The target is the RNA-binding protein KhpA from Bifidobacteriaceae, possibly a single domain of it: MLAQAVEHLIKNIVDFPDDVSVKSHENARGELIRVRVNPEDIGRVIGRNGRTANAVRTVIQAISDHKVRVDIMDVRK

The starting binder is an antibody Fv: VH: EVTLKESGPALVKPTQTLTLTCTFSGFSLDFPFIGVGWIRQPPGKALEWLANIEWSGEKAYNPSLKNRLTISKDTSKNQVVLTMTNMDPVDTATYYCARLIEDIFDVWGQGTMVTVSS VL: DIQMTQSPSSLSASVGDRVTITCLASEDILDLLAWYQQKPGKAPKLLIYAADKLESGVPSRFSGSGSGTDYTLTISSLQPEDFATYYCQQYFDYPLTFGGGTKVEIK

Modelled complex:
Amino acid sequence: MLAQAVEHLIKNIVDFPDDVSVKSHENARGELIRVRVNPEDIGRVIGRNGRTANAVRTVIQAISDHKVRVDIMDVRK
Amino acid sequence: EVTLKESGPALVKPTQTLTLTCTFSGFSLDFPFIGVGWIRQPPGKALEWLANIEWSGEKAYNPSLKNRLTISKDTSKNQVVLTMTNMDPVDTATYYCARLIEDIFDVWGQGTMVTVSS
Amino acid sequence: DIQMTQSPSSLSASVGDRVTITCLASEDILDLLAWYQQKPGKAPKLLIYAADKLESGVPSRFSGSGSGTDYTLTISSLQPEDFATYYCQQYFDYPLTFGGGTKVEIK
């Protein structure tokens, strides 16, 4: 559910949407949503001073009924 | 510049309650995904996580110490307070507060040595 | 609880040596691992986060690698100021846990 929302948001931000992948993990800290993007998109997804990434995290947390962490990584890692 | 400083008693007797204050500057707990955590280190030993408090007010405690720890914040004063009950000589350690940014302790205070002795 | 096992517990090396420190997690921590340096009488200093990302202001001779349960801190050319104890820490799950530390002594 939330993983699909994150995927949708990120695919609309990036130049290489077909390289976007999302995985979800749950533990005592809540849900961890891990997003992989093309290396050329990492700067766009993070944004200046992390503003874009924090905006995504804020929206996802606002629609969630549980604690969520969003972790953004490049696809080559 | 981001700084944190621990304050509290250097000497505590067994069974007493320890209260430590972390006073910080250069950041605020008003902003999302920021928090403060407490970590201790007995002399010559490894680091041990104690507790976190996040901007949202969410708290987490080391379960091995859960019934002894209380963490709180006063965002307007840039302070976080840790209280630890029923102190014992094995709790003798240096106590650090550190800024939690996106789950990482990126800036640490200098630490305060707390000795628990009769 | 996720146990973090560091090895070796101590080592001695010469200036210019390549030093490698290993951290093993008891379960997959998804690269959510930090490395800290601590000099005697000082607070820990963050070196590496997310297993392989260098913190700002940290010399490039420090690097991190690994995935899953096996993680490594490497100092490519040991300098006199690198004499310290190094700790890994997982931040995947609560309780947050540290490795036992690796003391690096310069011969």
């Amino acid at each position: 559910m939330l993983a699909q929302a994150v995927e949708h948001l990120i695919k609309n931000i990036v130049d290489f949407p077909d390289d976007v992948s999302v995985k979800s993990h749950e533990n005592a800290r809540g849900e961890l949503i891990r997003v992989r993007v093309n290396p050329e998109d990492i700067g766009r997804v993070i944004g200046r001073n992390g503003r874009t990434a924090n905006a995504v995290r804020t929206v996802i947390q606002a629609i969630s009924d549980h604690k969520v962490r969003v972790d953004i990584m490049d696809v080559r890692k | 510049e981001v700084t944190l400083k621990e304050s509290g008693p250097a000497l505590v007797k067994p069974t007493q309650t320890l209260t430590l204050t972390c006073t910080f500057s250069g950041f605020s707990l008003d902003f999302p995904f920021i928090g403060v955590g407490w970590i201790r280190q007995p002399p010559g030993k490894a680091l041990e996580w104690l507790a976190n408090i996040e901007w949202s007010g969410e708290k987490a405690y080391n379960p091995s110490l859960k019934n002894r720890l209380t963490i709180s914040k006063d965002t307007s004063k840039n302070q976080v307070v840790l209280t630890m009950t029923n102190m014992d000589p094995v709790d003798t350690a240096t106590y650090y507060c550190a800024r939690l940014i996106e789950d990482i302790f990126d800036v640490w205070g200098q630490g305060t040595m707390v000795t628990v002795s009769s | 609880d996720i146990q973090m096992t560091q090895s070796p517990s101590s080592l001695s090396a010469s200036v210019g040596d390549r030093v490698t420190i290993t951290c093993l997690a008891s379960e997959d921590i998804l690269d959510l691992l930090a490395w800290y340096q601590q000099k005697p009488g000082k607070a820990p200093k963050l070196l590496i986060y997310a297993a392989d990302k260098l913190e700002s202001g940290v010399p490039s001779r420090f690097s991190g690698s690994g995935s899953g349960t096996d993680y490594t801190l490497t100092i490519s050319s040991l300098q006199p100021e690198d004499f310290a104890t190094y700790y890994c820490q997982q931040y995947f799950d609560y309780p947050l846990t540290f490795g036992g530390g690796t003391k690096v002594e310069i011969k």

The site is rich in positive charge. It includes target Arg29, Lys67 and Lys77 in loops, Arg34 and Arg69 on strands and Arg57 in a helix, while strand residues His25 and Leu32 offer surface for packing. Binder residues are marked HC (heavy chain) or LC (light chain) and numbered sequentially along each chain.

At the start, HC Glu54, Glu102 and Asp103 and LC Asp52 form salt bridges with the target. HC Phe33 rests against target Arg57, LC Leu30 against His25, and LC residues 91 to 94 engage the target's Asn27 to Arg29 loop and Arg69. All structures and binding changes here are computational predictions, untested by experiment. Each variant is compared with the parent sequence, the best design so far.

What does LC A50Q, in CDR-L2, do to the complex?

Result: Computed binding is essentially unchanged, and the parent sequence stays. LC Ala50 only grazes target Lys77. The longer glutamine also reaches Arg34, Asp71 and Met73, but each contact is faint, which may be why the extra reach brings no gain.

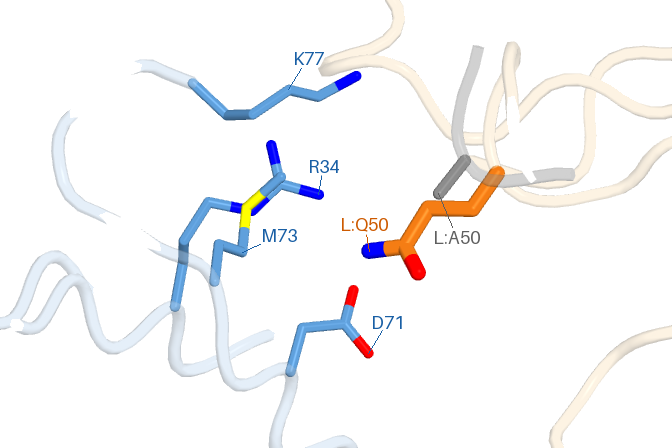
LC A50Q is shown with target Arg34, Asp71, Met73 and Lys77, with the old side chain gray, the new one orange and target residues blue. In every panel, a dashed line is a polar contact in that particular model; the text counts only contacts that most of the models share.

How does LC Y94Q, in CDR-L3, compare with the parent sequence?

Result: The variant scores below it and is dropped. LC Tyr94 lies against target Arg29, and aromatic rings generally pair well with arginine. Glutamine may be a poor substitute for that contact, though the variant cannot be placed reliably enough to tell.

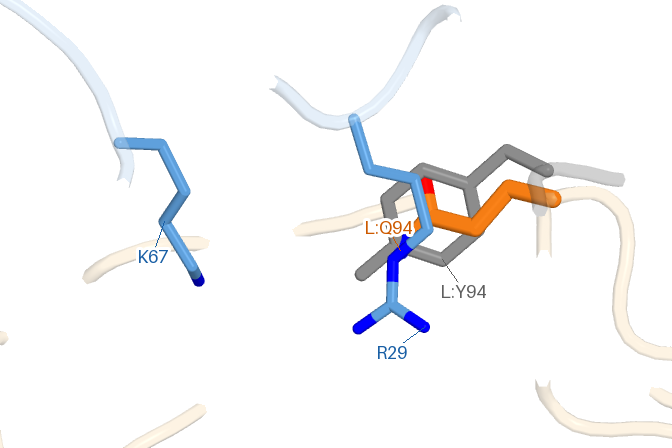
LC Y94Q is shown with target Arg29 and Lys67.

What happens when LC L30N and LC Y94H are made together?

Result: The modelled interaction gets much weaker, so neither is kept. In the parent sequence, LC Leu30 of CDR-L1 leans on target His25 and has a backbone hydrogen bond with Arg34, while LC Tyr94 covers Arg29. Smaller or more polar side chains could disturb both patches, but the variant's pose is uncertain and the two effects cannot be separated.

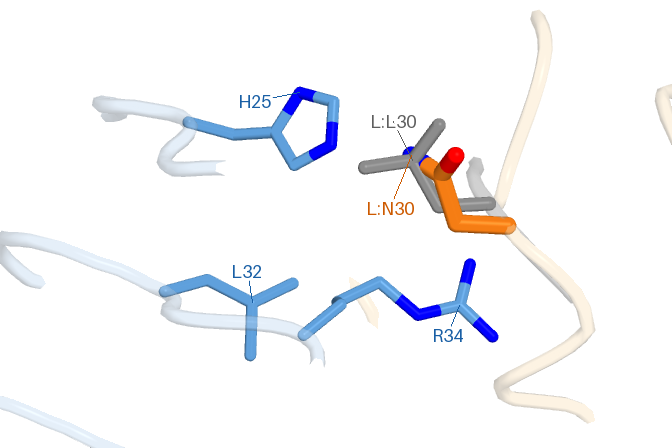
LC L30N is shown with target His25, Leu32 and Arg34.

How does the design respond to HC F33E with LC D93S?

Result: Computed binding goes down sharply, and the pair is discarded. The replacements remove the CDR-H1 ring that meets target Arg57 and the CDR-L3 aspartate that touches Asn27 and hydrogen-bonds to the Ala28 backbone. Either loss could matter, and no dependable structure shows what the new residues do.

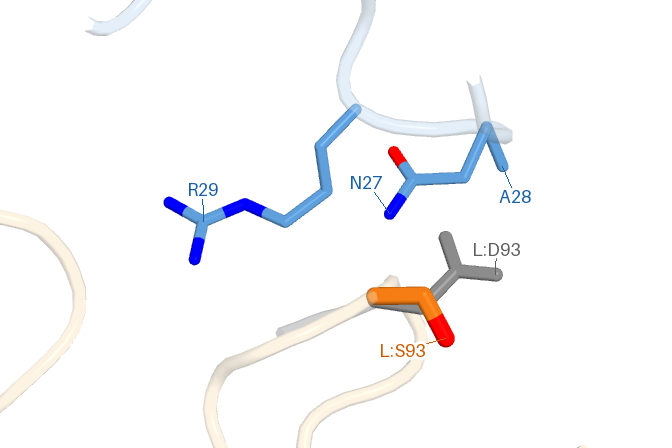
LC D93S is shown with target Asn27, Ala28 and Arg29, with the variant laid onto the earlier design's pose.

Does LC K53T, in CDR-L2, change the prediction?

Result: The variant scores level with the parent sequence and is not adopted. LC Lys53 sits near the like charge of target Lys77, whereas threonine makes no lasting contact. Removing a repulsion might be expected to help, but this one appears to cost little, perhaps because flexible lysines can turn away from each other.

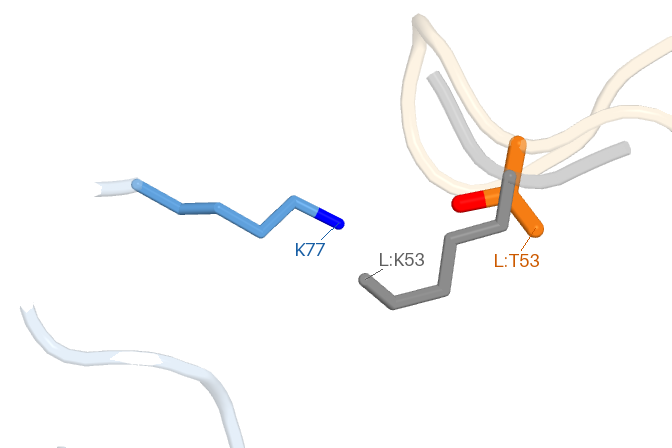
LC K53T is shown with target Lys77.

What follows from combining LC L30W and LC D52Q?

Result: The modelled interaction holds about steady, and the parent sequence stands. Tryptophan keeps leucine's contact with target His25 and the backbone hydrogen bond with Arg34, and also spreads over Lys23, Leu32 and Arg34. Meanwhile, the salt bridge from LC Asp52 to target Lys77 fades to a glancing touch. Added packing and lost charge pairing may cancel, or both may be minor.

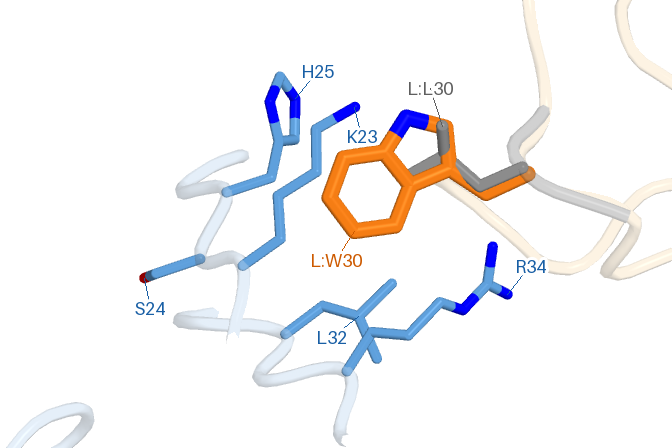
LC L30W is shown with target Lys23, Ser24, His25, Leu32 and Arg34.

What is the effect of reversing a charge with LC D93K?

Result: The replacement is predicted to destabilize the complex greatly and is rejected. LC Asp93 fits against target Asn27 and hydrogen-bonds to the Ala28 backbone. A lysine side chain cannot accept such a bond and would bring positive charge toward target Arg29. This is a plausible explanation, although the variant has no trustworthy pose.

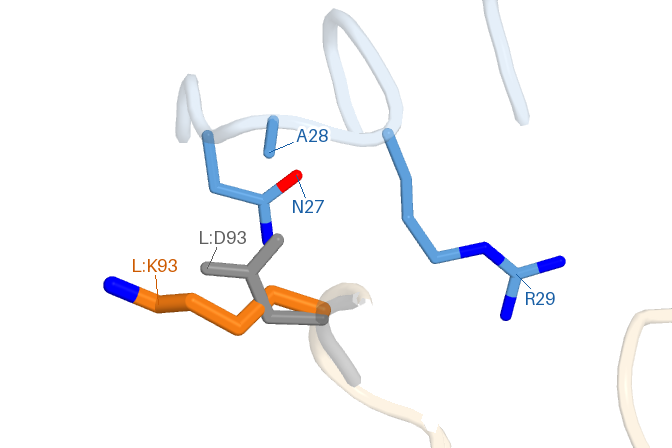
LC D93K is shown with target Asn27, Ala28 and Arg29, with the variant superimposed on the earlier design's pose.

How does HC N52E, in CDR-H2, fare?

Result: Computed binding goes up, and this variant becomes the parent sequence. HC Asn52 has no stable contact with the target, but the longer, negatively charged glutamate forms a salt bridge with Arg29, a likely source of the gain. New packing also appears between HC Glu54 and target Lys67, HC Trp55 and target Gln61, and HC Asp103 and target Arg69.

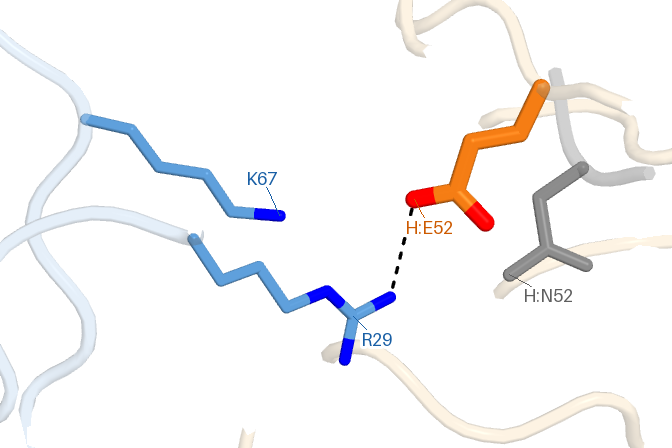
HC N52E is shown with target Arg29 and Lys67.

With HC Glu52 in place, what does LC Y94R do?

Result: The variant is far inferior by the score, so tyrosine stays. LC Tyr94 now lies against both Ala28 and Arg29 of the target. An arginine here would probably repel Arg29, though its actual position cannot be predicted with confidence.

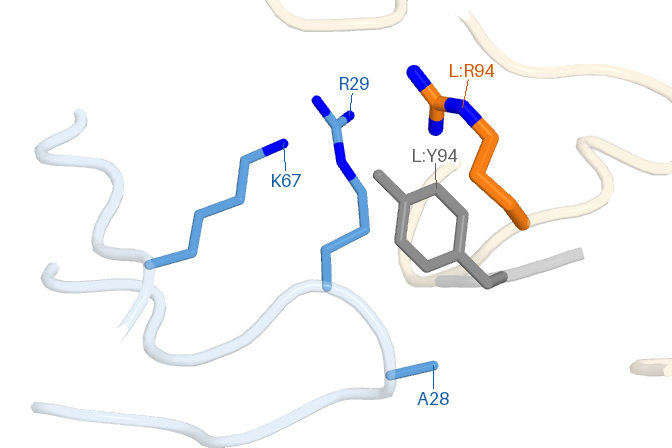
LC Y94R is shown with target Ala28, Arg29 and Lys67.

Where does LC D31S, in CDR-L1, leave the design?

Result: Computed binding hardly moves, and the replacement is not carried forward. LC Asp31 forms a salt bridge with target Lys77, and serine has no persistent contact. Lys77 ends the target sequence shown and may be too mobile for this pairing to contribute much.

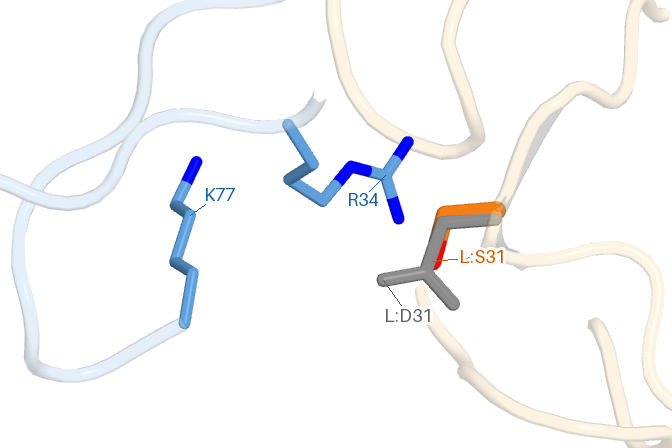
LC D31S is shown with target Arg34 and Lys77.

What comes of HC E52M?

Result: The modelled interaction gets weaker, and glutamate is retained. Methionine has similar reach but no charge, and it only brushes target Arg29 where glutamate makes a salt bridge. Since neutral asparagine also scores below glutamate, the negative charge appears to be what this position rewards.

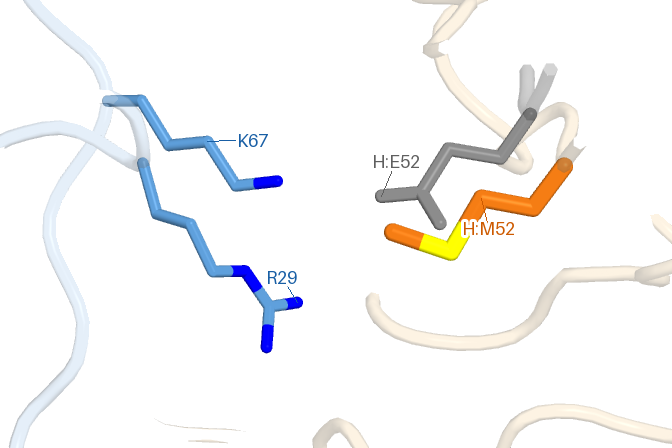
HC E52M is shown with target Arg29 and Lys67.

How do HC D30S and HC A60G perform as a pair?

Result: The variant scores above the parent sequence and takes its place. Neither position, in CDR-H1 and CDR-H2 respectively, touches the target consistently before or after. The contacts do not explain the gain, and it cannot be assigned to either replacement.

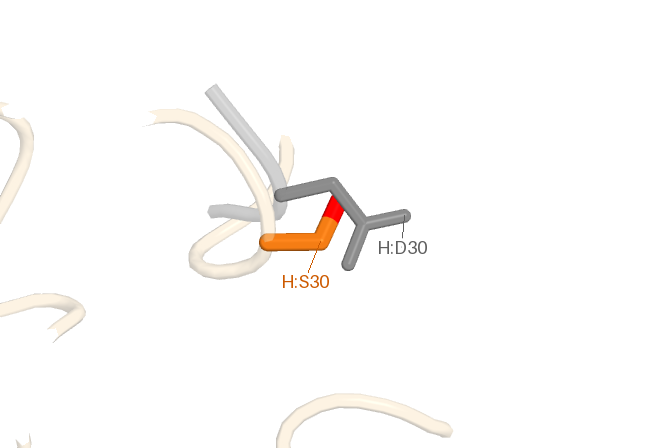
HC D30S is shown, with no target residue near enough to be drawn.

What does LC L96Y, in CDR-L3, bring?

Result: The variant is comparable by the score, so leucine remains. LC Leu96 sits against target Arg29, and tyrosine hydrogen-bonds to it instead. Arg29 also switches its salt bridge from HC Glu52 to HC Glu54. HC Glu58 and Lys59 gain contact with target Lys67, while HC Phe33 loses its packing against Thr58 and Gln61. These gains and losses seem to balance.

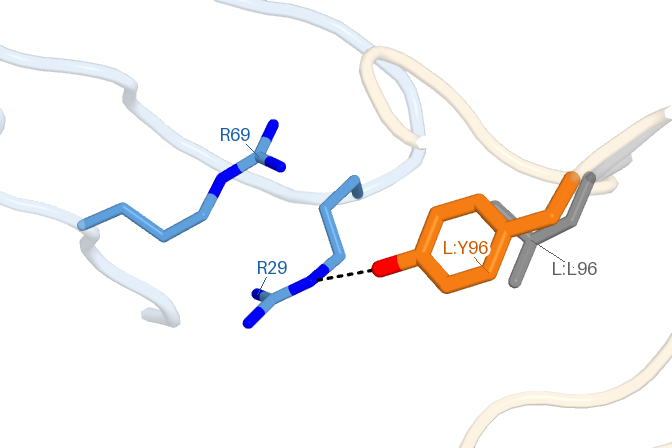
LC L96Y is shown with target Arg29 and Arg69.

What happens with HC F105M and LC Y94S together?

Result: The pair is predicted to stabilize the complex, and both enter the parent sequence. Where LC Tyr94 lies against target Ala28 and Arg29, serine stays against Arg29 and adds a hydrogen bond to it. HC residue 105, in CDR-H3, has no regular target contact in either form.

Elsewhere, LC Asp31 gains a salt bridge with target Arg34, LC Leu30 trades its backbone hydrogen bond with Arg34 for packing, and LC Leu32 meets the target's own Leu32. HC Asp103 loses its packing against target Arg29 and Arg69 but keeps the salt bridges. A small hydroxyl side chain may suit Arg29 in a way that longer glutamine and arginine do not, but no variant isolates serine's effect from methionine's.

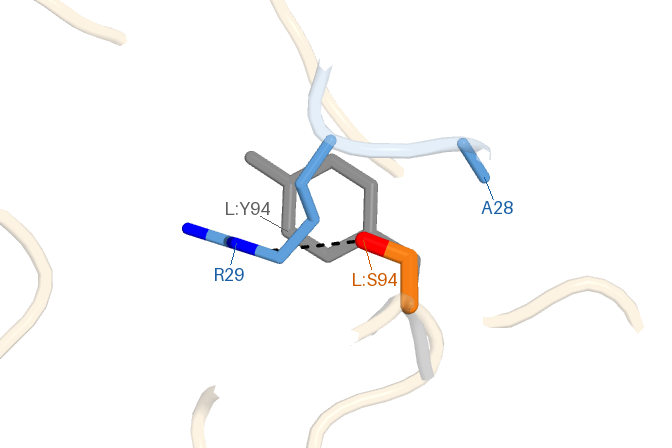
LC Y94S is shown with target Ala28 and Arg29.

How does the combination of HC D103S and LC D31E compare?

Result: Computed binding goes down, and neither is kept. HC Asp103, in CDR-H3, forms salt bridges with target Arg29, Lys67 and Arg69, whereas serine offers only a hydrogen bond to Arg29. LC Glu31 preserves aspartate's bridge to target Arg34 but loses the one to Lys77. Because losing a Lys77 bridge makes little difference in earlier variants, the HC replacement is the likelier cause, though it is not tested alone.

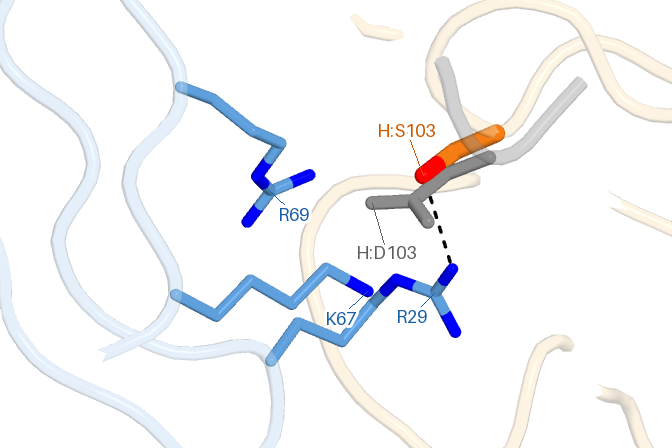
HC D103S is shown with target Arg29, Lys67 and Arg69.

The best design overall carries HC D30S, N52E, A60G and F105M with LC Y94S. It scores far above the starting design, and its interface is predicted with moderate confidence. Its sequence is: VH: EVTLKESGPALVKPTQTLTLTCTFSGFSLSFPFIGVGWIRQPPGKALEWLAEIEWSGEKGYNPSLKNRLTISKDTSKNQVVLTMTNMDPVDTATYYCARLIEDIMDVWGQGTMVTVSS VL: DIQMTQSPSSLSASVGDRVTITCLASEDILDLLAWYQQKPGKAPKLLIYAADKLESGVPSRFSGSGSGTDYTLTISSLQPEDFATYYCQQYFDSPLTFGGGTKVEIK

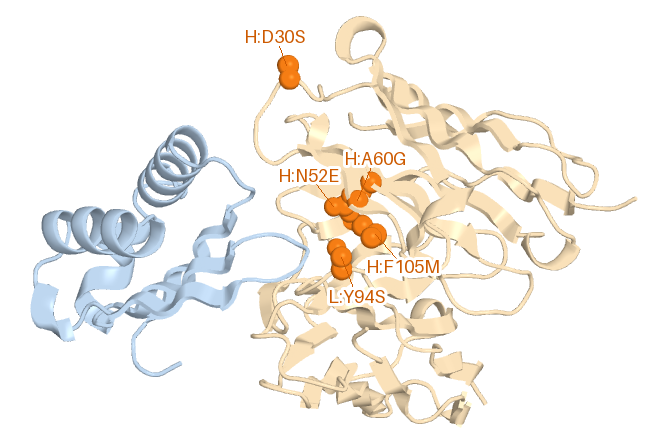
The whole final complex is shown with the target pale blue, the binder pale orange and the side chains that differ from the start as orange spheres.

Against this target, the predictions favor acidic side chains placed to meet Arg29, Lys67 and Arg69. Glutamate at HC 52 has the clearest support, with HC Asp103 and HC Glu54 also pairing with this cluster. Along the target's Asn27 to Arg29 loop, they favor aspartate at LC 93 and a residue at LC 94 that stays against Arg29, either tyrosine or, alongside HC Met105, serine. Hydrophobic and aromatic side chains supply the packing: HC Phe33 and Trp55 on the target's helix, LC Leu30, Leu32 and Phe92 on its strands, and LC Leu96 on Arg29. HC Ser30 and Gly60 are favored as a pair, for reasons the contacts leave open.

Adjusting charges around target Lys77 makes little predicted difference. The changes to avoid, as modelled, are positive charge at LC 93 or 94, glutamine at LC 94 and loss of the acid at HC 52. On the less certain evidence of paired replacements, the predictions also favor keeping HC 103 acidic, and HC 33 and LC 30 hydrophobic.